# Reshaping a minibinder against 8-oxo-dGTP diphosphatase

A phenylalanine, set in a loop among small and basic residues, is the most distinctive feature of this site on 8-oxo-dGTP diphosphatase from Alphaproteobacteria. The binder was a helical miniprotein of 87 residues. Every structure and binding effect described here was computed, and none was measured.

Target sequence: MAETVGAALVRDGRVLLGLRASHKSFAGLWDIIGGHIETGETPWSALCRELDEELGISGIGGEPIGTFTIRDHHRSSILHIYSVTAWQGEPAVRNDEHSEIRWFELEEALRLPNIVTAQYRTVFESLERRGKRPEGGFV

Starting binder: MKYEKYITEEEIKEIRELFGEDEDSEYYTQLFKQDVLRKKGKQFVEEIEYLATLDLDEIDEIFEKMKKKVEENPKLRKLFEKLVNRN

Here is the predicted structure of the unmutated complex.
């Protein structure tokens, strides 16, 4: 069973998504930044590594917002999703996984027709709820 | 279904037969179809929801295997080119 992490960077009511590069499956669809958890990593350490590799950011601050079990009849995986609200550096495409990164208003993201999976809409809904919480939540 | 203007169900059956009896054969067939449609500018997200139930890194690995199978099989390679170039 594979385990993966996804980073939902949030700033000013917007979420950062990556456009899958032309050589990859689902090329041209919007995706949450992330990747596999490697041997010896926690989900958090994998998240920090992926953000450094893909976006060139460090000093990561955030909180888990859920896990998803992704299944079909032959295969399954676990996806650990984090809300990321603090970092050092400016996110930019740093490798060949994505051809573009873009900030979307959360309402816009909820309605994207060209997103990799409708399951990401649950993530965007969770981010909307968190953005309405009073000061004192985790950051 | 809007994709039938670009790839017929008979052509999908032919593609499936050419990939053979493999545990991942249906994934190869669907990824082949989606890559044709993408190259024609006609991606249909509802058609790929099944594929998106897997870990995307895993589906990327399956996609690389599919591309190698197409490159190694002249019938698949010719069919891919035919479908991409058809008006």
């Amino acid at each position: 069973m594979a385990e993966t992490v996804g980073a939902a960077l949030v700033r000013d009511g917007r979420v950062l998504l990556g456009l899958r590069a032309s050589h990859k499956s689902f090329a041209g669809l919007w995706d949450i930044i992330g990747g596999h958890i490697e041997t010896g990593e926690t989900p958090w350490s994998a998240l920090c590594r992926e953000l450094d590799e893909e976006l060139g950011i460090s000093g990561i601050g955030g909180e888990p917002i859920g896990t998803f079990t992704i299944r079909d009849h032959h295969r399954s995986s676990i996806l650990h999703i984090y809300s990321v609200t603090a970092w050092q550096g400016e996110p930019a495409v740093r490798n060949d996984e994505h051809s573009e990164i873009r900030w979307f208003e959360l309402e816009e993201a909820l309605r994207l027709p060209n997103i990799v999976t409708a399951q990401y809409r649950t993530v965007f809904e969770s981010l909307e709820r968190r953005g309405k919480r009073p000061e004192g939540g985790f950051v | 279904m809007k994709y039938e203007k670009y790839i017929t169900e008979e052509e999908i059956k032919e593609i499936r037969e050419l990939f053979g009896e493999d545990e991942d054969s249906e994934y190869y067939t669907q990824l082949f179809k989606q890559d044709v449609l993408r190259k024609k500018g006609k991606q249909f997200v509802e058609e790929i929801e099944y594929l998106a139930t897997l870990d995307l890194d895993e589906i990327d690995e399956i996609f690389e295997k599919m591309k190698k199978k197409v490159e190694e099989n002249p019938k698949l390679r010719k069919l891919f080119e035919k479908l991409v170039n058809r008006n």

Each trial made substitutions in the current lead, the best design so far, and was compared with it. Substituted residues always belong to the binder. The first lead was the starting design, which could not be placed on the target with confidence.

## Trial 1: Asn43 and Tyr64

The variant with asparagine in place of Gln43 and tyrosine in place of Glu64 had enhanced predicted affinity and became the current lead. A credible complex emerged, with Asn43, in a loop, just grazing the target's Leu29, Pro113 and Asn114. Tyr64, in helix 4, made no lasting contact. Such light contacts do little to explain the gain.

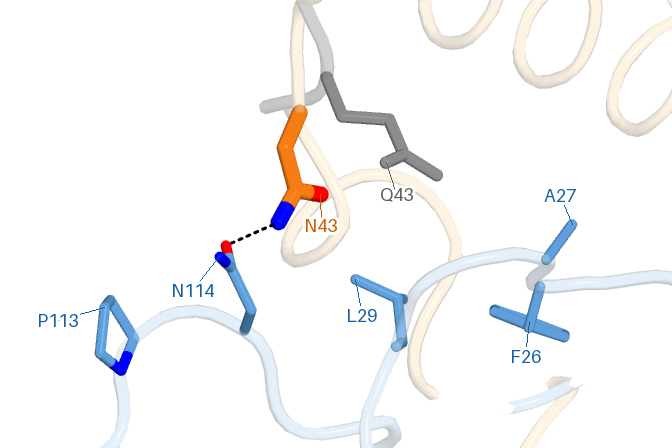
Asparagine in place of Gln43, with the old side chain gray, the new one orange, and target residues including Leu29, Pro113 and Asn114 blue. The close-ups each come from a single predicted structure, whose polar contacts are dashed; the text goes by what most predictions agree on, which may be fewer bonds.

## Trial 2: Trp43, Pro55 and Pro60

Tryptophan in place of Asn43, with proline in place of both Asp55 and Asp60, made for a far worse predicted binder. No reliable complex remained. Asp55, in a loop, had hydrogen-bonded to the target's His36 and packed against Ala2 and Thr4. Asp60, in helix 4, had formed salt bridges with the target's Arg20 and Lys24 and hydrogen-bonded to Ser25. Proline offers neither charge nor side-chain hydrogen bonds and can distort a helix, though the bulky tryptophan may also have mattered.

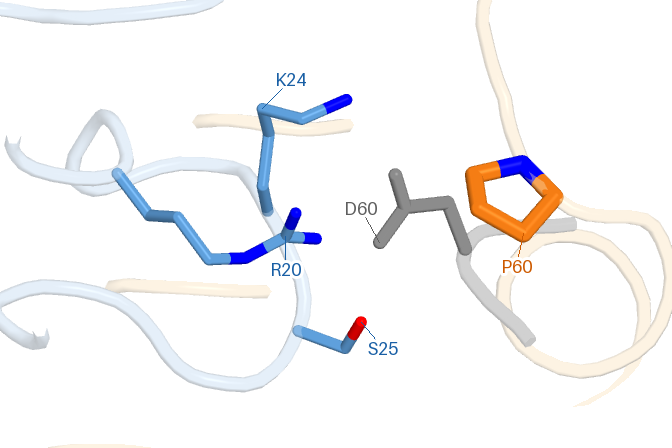
Proline in place of Asp60, laid onto the earlier pose beside target Arg20, Lys24 and Ser25.

## Trial 3: Ile33 and Ser53

In modelled binding, isoleucine in place of Lys33 and serine in place of Thr53 were an improvement over the current lead, and both were kept. Position 33 stayed off the interface. In helix 3, Ser53 retained threonine's packing on the target's Ile70 and its backbone hydrogen bond to Ser77, while packing on Gln119 gave way to a hydrogen bond. Shedding a methyl group may have freed the hydroxyl to turn. The binder's Gln34 also gained contact with target Phe26.

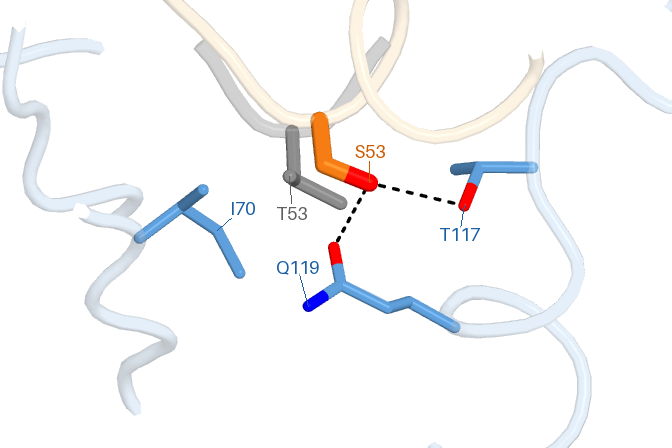
Serine in place of Thr53, with target Ile70, Thr117 and Gln119.

## Trial 4: Asp23 and Asn57

With aspartate in place of Glu23 and asparagine in place of Asp57, predicted binding appeared greatly diminished. The binder's position became uncertain. Glu23 had rested against the target's His74, while Asp57, in helix 4, had packed on His36 and hydrogen-bonded to its backbone. Asp57 lay near the target's acidic Glu50 and Glu97, so neutralizing it might have relieved repulsion, but this pair showed no benefit.

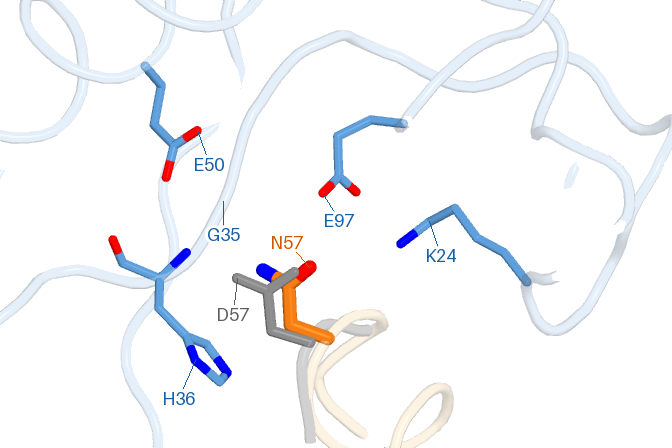
Asparagine in place of Asp57, with target His36, Glu50 and Glu97.

## Trial 5: His31 and Tyr55

Histidine in place of Leu31 and tyrosine in place of Asp55 gave a severely compromised predicted affinity. No dependable binding mode was found. Leu31, in helix 2, had only brushed the target's Ser25 and Phe26. Asp55 had been more closely engaged, and a large ring may not reproduce its fit against target His36.

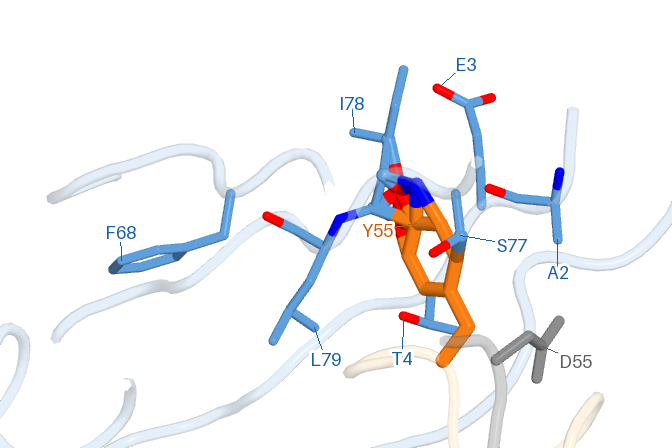
Tyrosine in place of Asp55, with target Ala2, Thr4 and Ser77.

## Trial 6: Tyr24 and Glu55

Tyrosine in place of Asp24 with glutamate in place of Asp55 was a strongly affinity-reducing change in the model. The complex could not be trusted. The binder's Asp24, in a loop, had formed a salt bridge with the target's Arg75, which neutral tyrosine cannot do. Glutamate kept the charge at 55 but lengthened the side chain, possibly overshooting target His36.

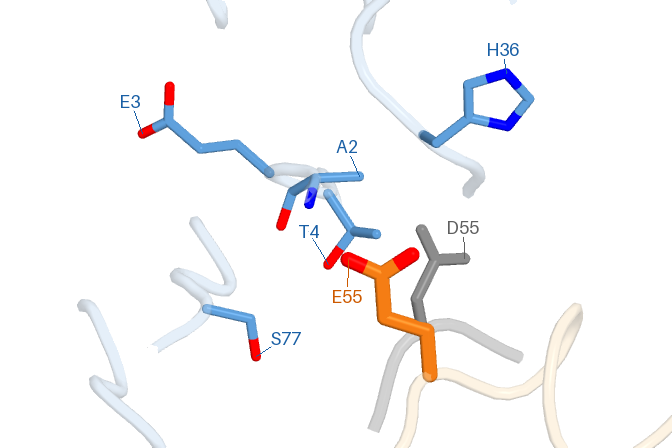
Glutamate in place of Asp55, with target Ala2, Thr4 and His36.

## Trial 7: Ser52, Val59 and Tyr63

Serine in place of Ala52, valine in place of Ile59 and tyrosine in place of Phe63 made for a far better predicted binder, which became the current lead. Ser52 kept alanine's packing on the target's Phe26 and Val116 and added a hydrogen bond to the Val116 backbone. In helix 4, Val59 still skimmed target Ser25 and Phe26, and Tyr63 still lay against Lys24 and Ser25.

Elsewhere, binder Leu31 settled on target Phe26, Leu56 met Arg20, and Asn43 hydrogen-bonded to the Pro113 backbone. The new hydroxyl at 52 is a plausible contributor, but the substitutions were not tested separately.

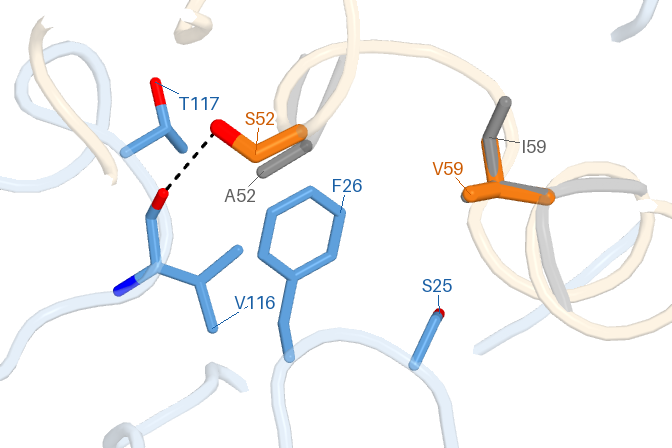
Serine in place of Ala52 and valine in place of Ile59, with target Ser25, Phe26 and Val116.

## Trial 8: Asp11 and Leu39

Aspartate in place of Glu11 and leucine in place of Lys39 were a long step backward from the current lead in computed binding. Neither position, in helices 1 and 2, held a steady target contact before or after. Yet binder Val45 left target Phe26, Glu49 lost its hydrogen bond to the Ala118 backbone, and Asp57 stopped packing on His36. The effect seems to have been indirect, and its cause is unclear.

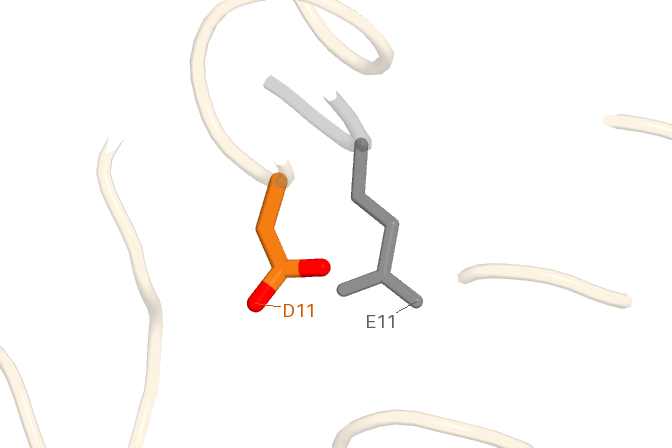
Aspartate in place of Glu11, with no target residue close enough to draw.

## Trial 9: Pro1 and Phe48

With proline in place of Met1 and phenylalanine in place of Ile48, predicted binding appeared enhanced, and both were carried forward. Position 1 stayed clear of the target. Phe48, in helix 3, packed on the target's Phe26 as isoleucine had, perhaps more favorably with ring against ring. Nearby, binder Val45 moved from target Phe26 and Leu29 to Thr117 and Ala118.

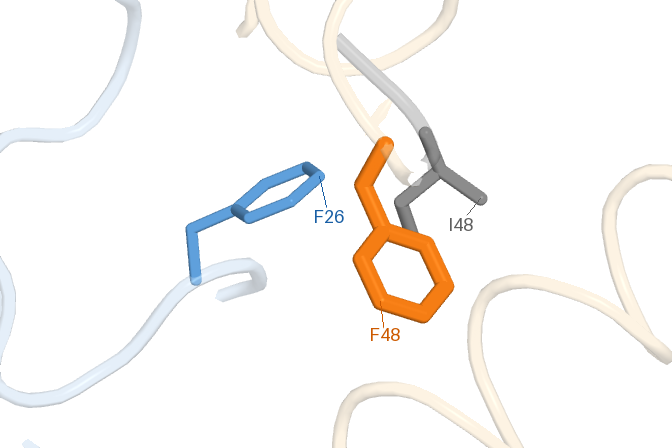
Phenylalanine in place of Ile48, with target Phe26.

## Trial 10: Met48 and Ala62

Methionine in place of Phe48 and alanine in place of Ile62 left the predicted affinity badly compromised. The model no longer settled on a complex. Flexible methionine replaced the ring against the target's Phe26, while alanine removed most of the helix 4 side chain that had packed on target Arg75. Either loss of nonpolar packing could have been responsible.

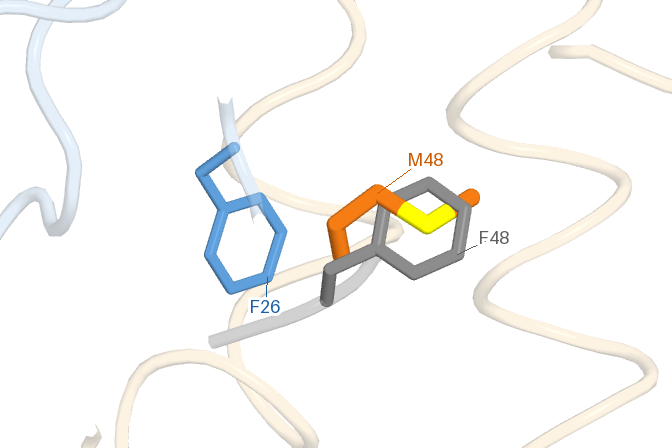
Methionine in place of Phe48, with target Phe26.

## Trial 11: Lys52, Leu55 and Ser60

Lysine in place of Ser52, leucine in place of Asp55 and serine in place of Asp60 sharply reduced modelled affinity. No convincing placement survived. Leucine could not hydrogen-bond to the target's His36, and serine could not form salt bridges with Arg20 and Lys24. Removing acids while adding a lysine probably suited this basic patch poorly.

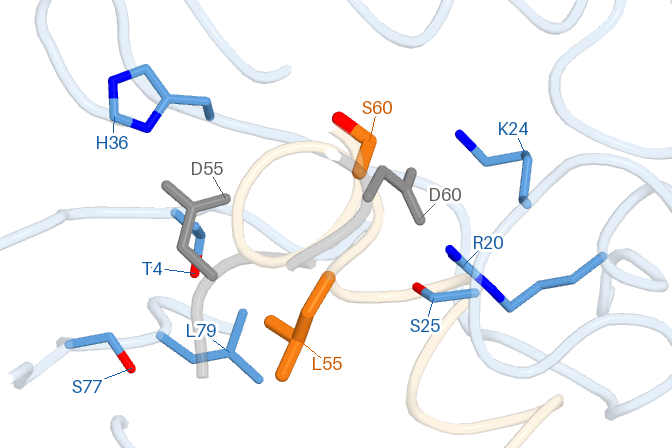
Leucine in place of Asp55 and serine in place of Asp60, laid onto the earlier pose near target Arg20, Lys24 and His36.

## Trial 12: Lys50 and Lys52

Lysine in place of both Tyr50 and Ser52 made for a much poorer predicted binder. Tyr50, in helix 3, had packed on the target's Asp72 and hydrogen-bonded to it, whereas lysine hardly reached it despite the complementary charge. Lys52 preserved serine's contacts and added packing on target Thr117, and binder Leu56 met Val116. However, binder Ser53 lost a hydrogen bond it had by then formed with Thr117, and Val45 left Ala118. Opposite charge was apparently no substitute for fit.

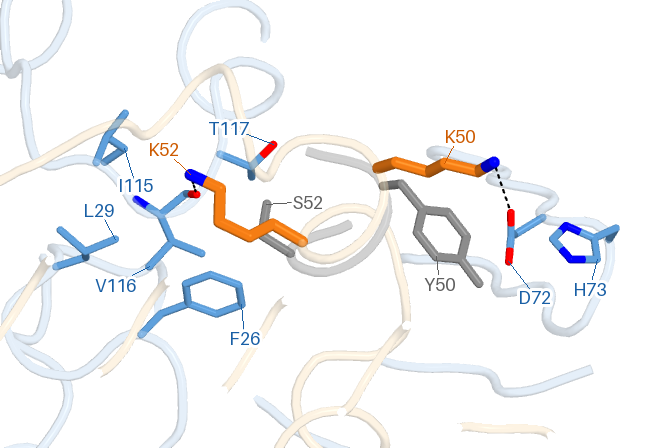
Lysine in place of Tyr50 and Ser52, with target Phe26, Asp72, Val116 and Thr117.

## Trial 13: Arg49, Gln54 and Leu55

Arginine in place of Glu49, glutamine in place of Leu54 and leucine in place of Asp55 fell far behind the current lead in predicted binding. Glu49 had hydrogen-bonded to the target's Thr117 and the Ala118 backbone, but arginine made no stable contact. A helix start such as this exposes backbone NH groups, which generally favor a carboxylate.

In the binder's loop, position 54 gave up target Arg75 for a glancing contact with Ile70, and position 55 moved from Ala2, Thr4 and His36 to Ile70 and Ser77. Binder Leu31 and Val45 also lost packing, and new contacts by Asp24 and Leu56 did not compensate.

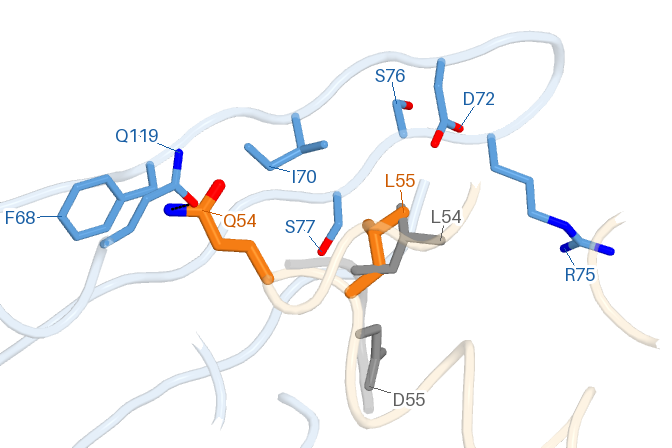
Glutamine in place of Leu54 and leucine in place of Asp55, with target Ile70, Arg75 and Ser77.

## Trial 14: Arg53 and Lys57

With arginine in place of Ser53 and lysine in place of Asp57, computed binding appeared much weaker. The complex became unreliable. Lysine might have complemented the target's Glu50 and Glu97, but it displaced an aspartate bonded to the His36 backbone. Arginine may also have been too large for the spot serine occupied among target Ile70, Ser77 and Thr117.

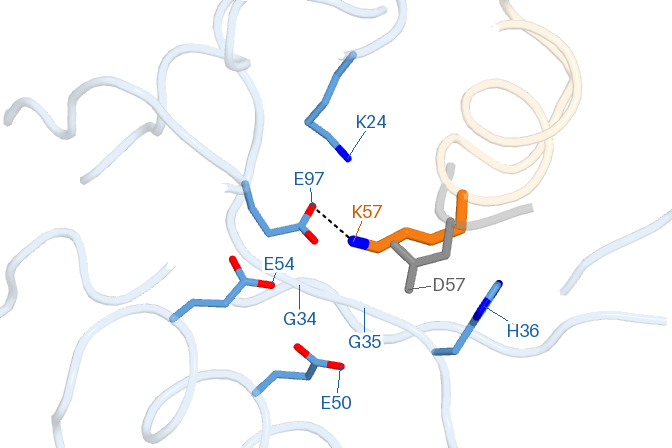
Lysine in place of Asp57, with target His36, Glu50 and Glu97.

## Trial 15: Asp46, Phe56 and Tyr67

Aspartate in place of Glu46, phenylalanine in place of Leu56 and tyrosine in place of Lys67 severely compromised the expected affinity. The binder had no clear resting place. Glu46 and Lys67 had been marginal, just touching the target's Arg121 and His23 respectively. Leu56, in helix 4, had packed against target Arg20 and Phe26, so crowding by a rigid ring is a possible explanation.

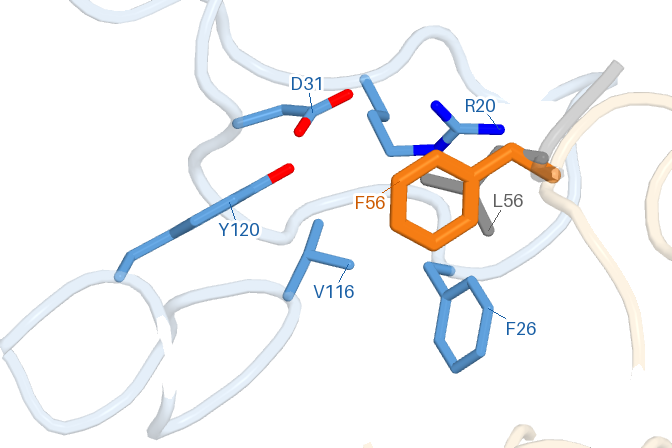
Phenylalanine in place of Leu56, with target Arg20, Phe26 and Val116.

## Trial 16: Gln43 and Ile59

Glutamine in place of Asn43 and isoleucine in place of Val59, both returns to starting residues, greatly reduced predicted affinity. The longer glutamine packed on the target's Leu29 and gave up the hydrogen bond to the Pro113 backbone. Position 59 kept its faint contacts, while binder Leu31 lost target Phe26 and Val45 lost Thr117 and Ala118. A little extra bulk at either position may have shifted the binder.

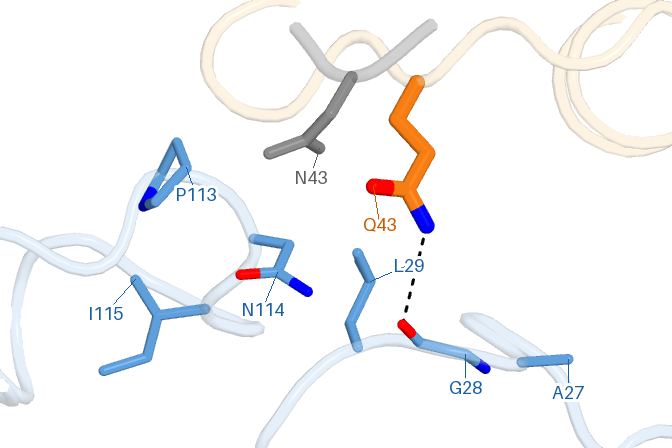
Glutamine in place of Asn43, with target Leu29, Pro113 and Asn114.

## Trial 17: Ser59 and Trp60

Serine in place of Val59 and tryptophan in place of Asp60 made for a far worse binder in the model. No credible complex formed. Val59 had had little contact to lose. Tryptophan, like proline and serine before it, lacked the charge that had paired with the target's Arg20 and Lys24, making position 60 the likelier cause.

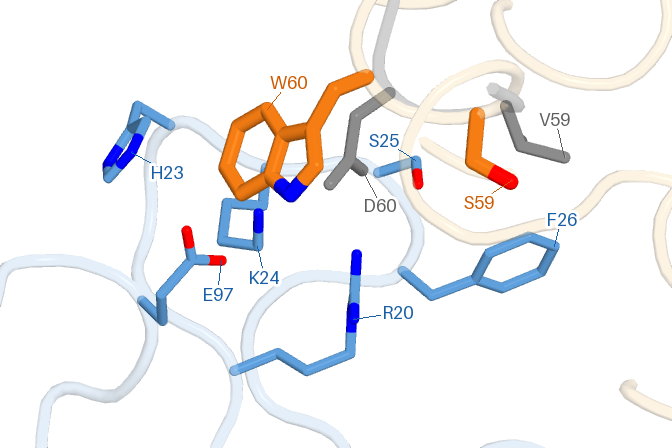
Serine in place of Val59 and tryptophan in place of Asp60, laid onto the earlier pose near target Arg20, Lys24 and Ser25.

## Trial 18: Glu54 and Arg55

Glutamate in place of Leu54 and arginine in place of Asp55 were a large step backward in predicted binding. The binder's placement was again uncertain. Leu54 had packed on the target's Arg75, and offering that residue an acid did not rescue the pair. Arginine at 55 reversed the charge beside target His36 and added considerable length.

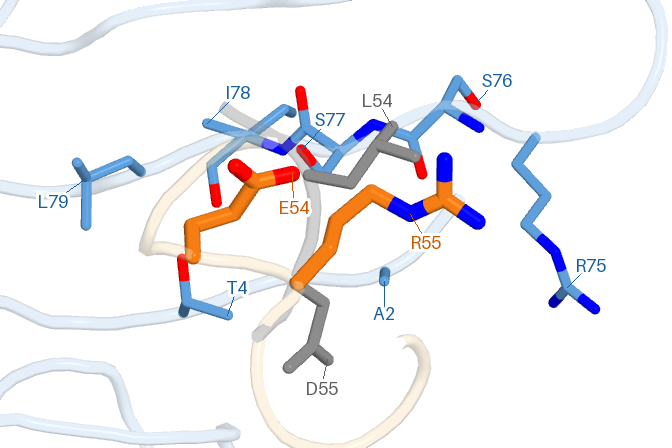
Glutamate in place of Leu54 and arginine in place of Asp55, laid onto the earlier pose near target Thr4, Arg75 and Ser77.

## Trial 19: Ile49, Ala52 and Lys54

With isoleucine in place of Glu49, alanine in place of Ser52 and lysine in place of Leu54, modelled binding appeared greatly diminished. No trustworthy complex remained. Isoleucine and alanine removed the polar groups facing the target's Val116, Thr117 and Ala118, and lysine put a positive charge where leucine had met Arg75. Any of these could have contributed.

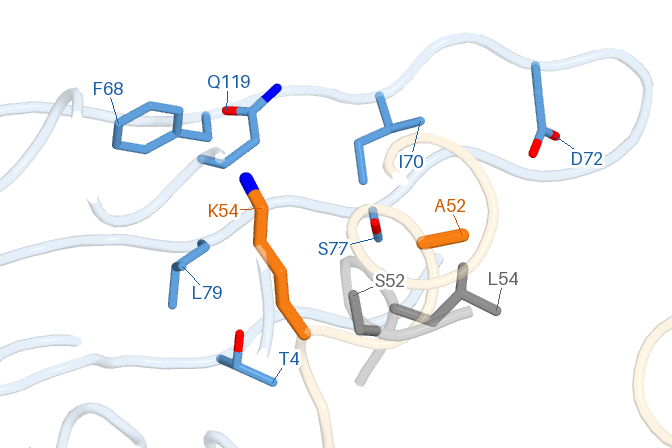
Alanine in place of Ser52 and lysine in place of Leu54, with target Ile70, Asp72 and Gln119.

## What this target wants from a binder

The best design came from trial 9. It carried Pro1, Ile33, Asn43, Phe48, Ser52, Ser53, Val59, Tyr63 and Tyr64, had a confidently modelled interface, and was predicted to bind far better than the starting design.

Final binder: PKYEKYITEEEIKEIRELFGEDEDSEYYTQLFIQDVLRKKGKNFVEEFEYLSSLDLDEVDEIYYKMKKKVEENPKLRKLFEKLVNRN

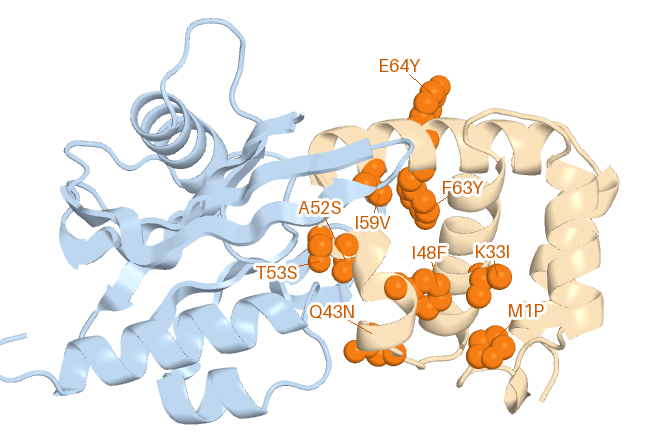
The whole final complex, with the target pale blue, the binder pale orange, and side chains that differ from the start as orange spheres.

Because substitutions always came in groups, preferences at single positions are inferences. The predictions favor surrounding the target's Phe26 with nonpolar side chains, here the binder's Leu31, Phe48, Leu51 and Leu56. They favor compact hydrogen-bonding residues at binder positions 43, 52 and 53, with glutamate at 49, facing the target's stretch from Pro113 to Ala118.

They also favor binder aspartates at 60, for target Arg20 and Lys24, and at 55 and 57, for His36. The target's Arg75 was served by salt bridges from Asp24 and Glu58 and by packing from Leu54 and Ile62, while its Asp72 took hydrogen bonds from binder Tyr27 and Tyr50.

The predictions argue against replacing those aspartates, making position 54 polar, or enlarging positions 52, 53 and 56. Trading an established contact for a possible charge pair never paid off, and even substitutions away from the interface could be costly in the model.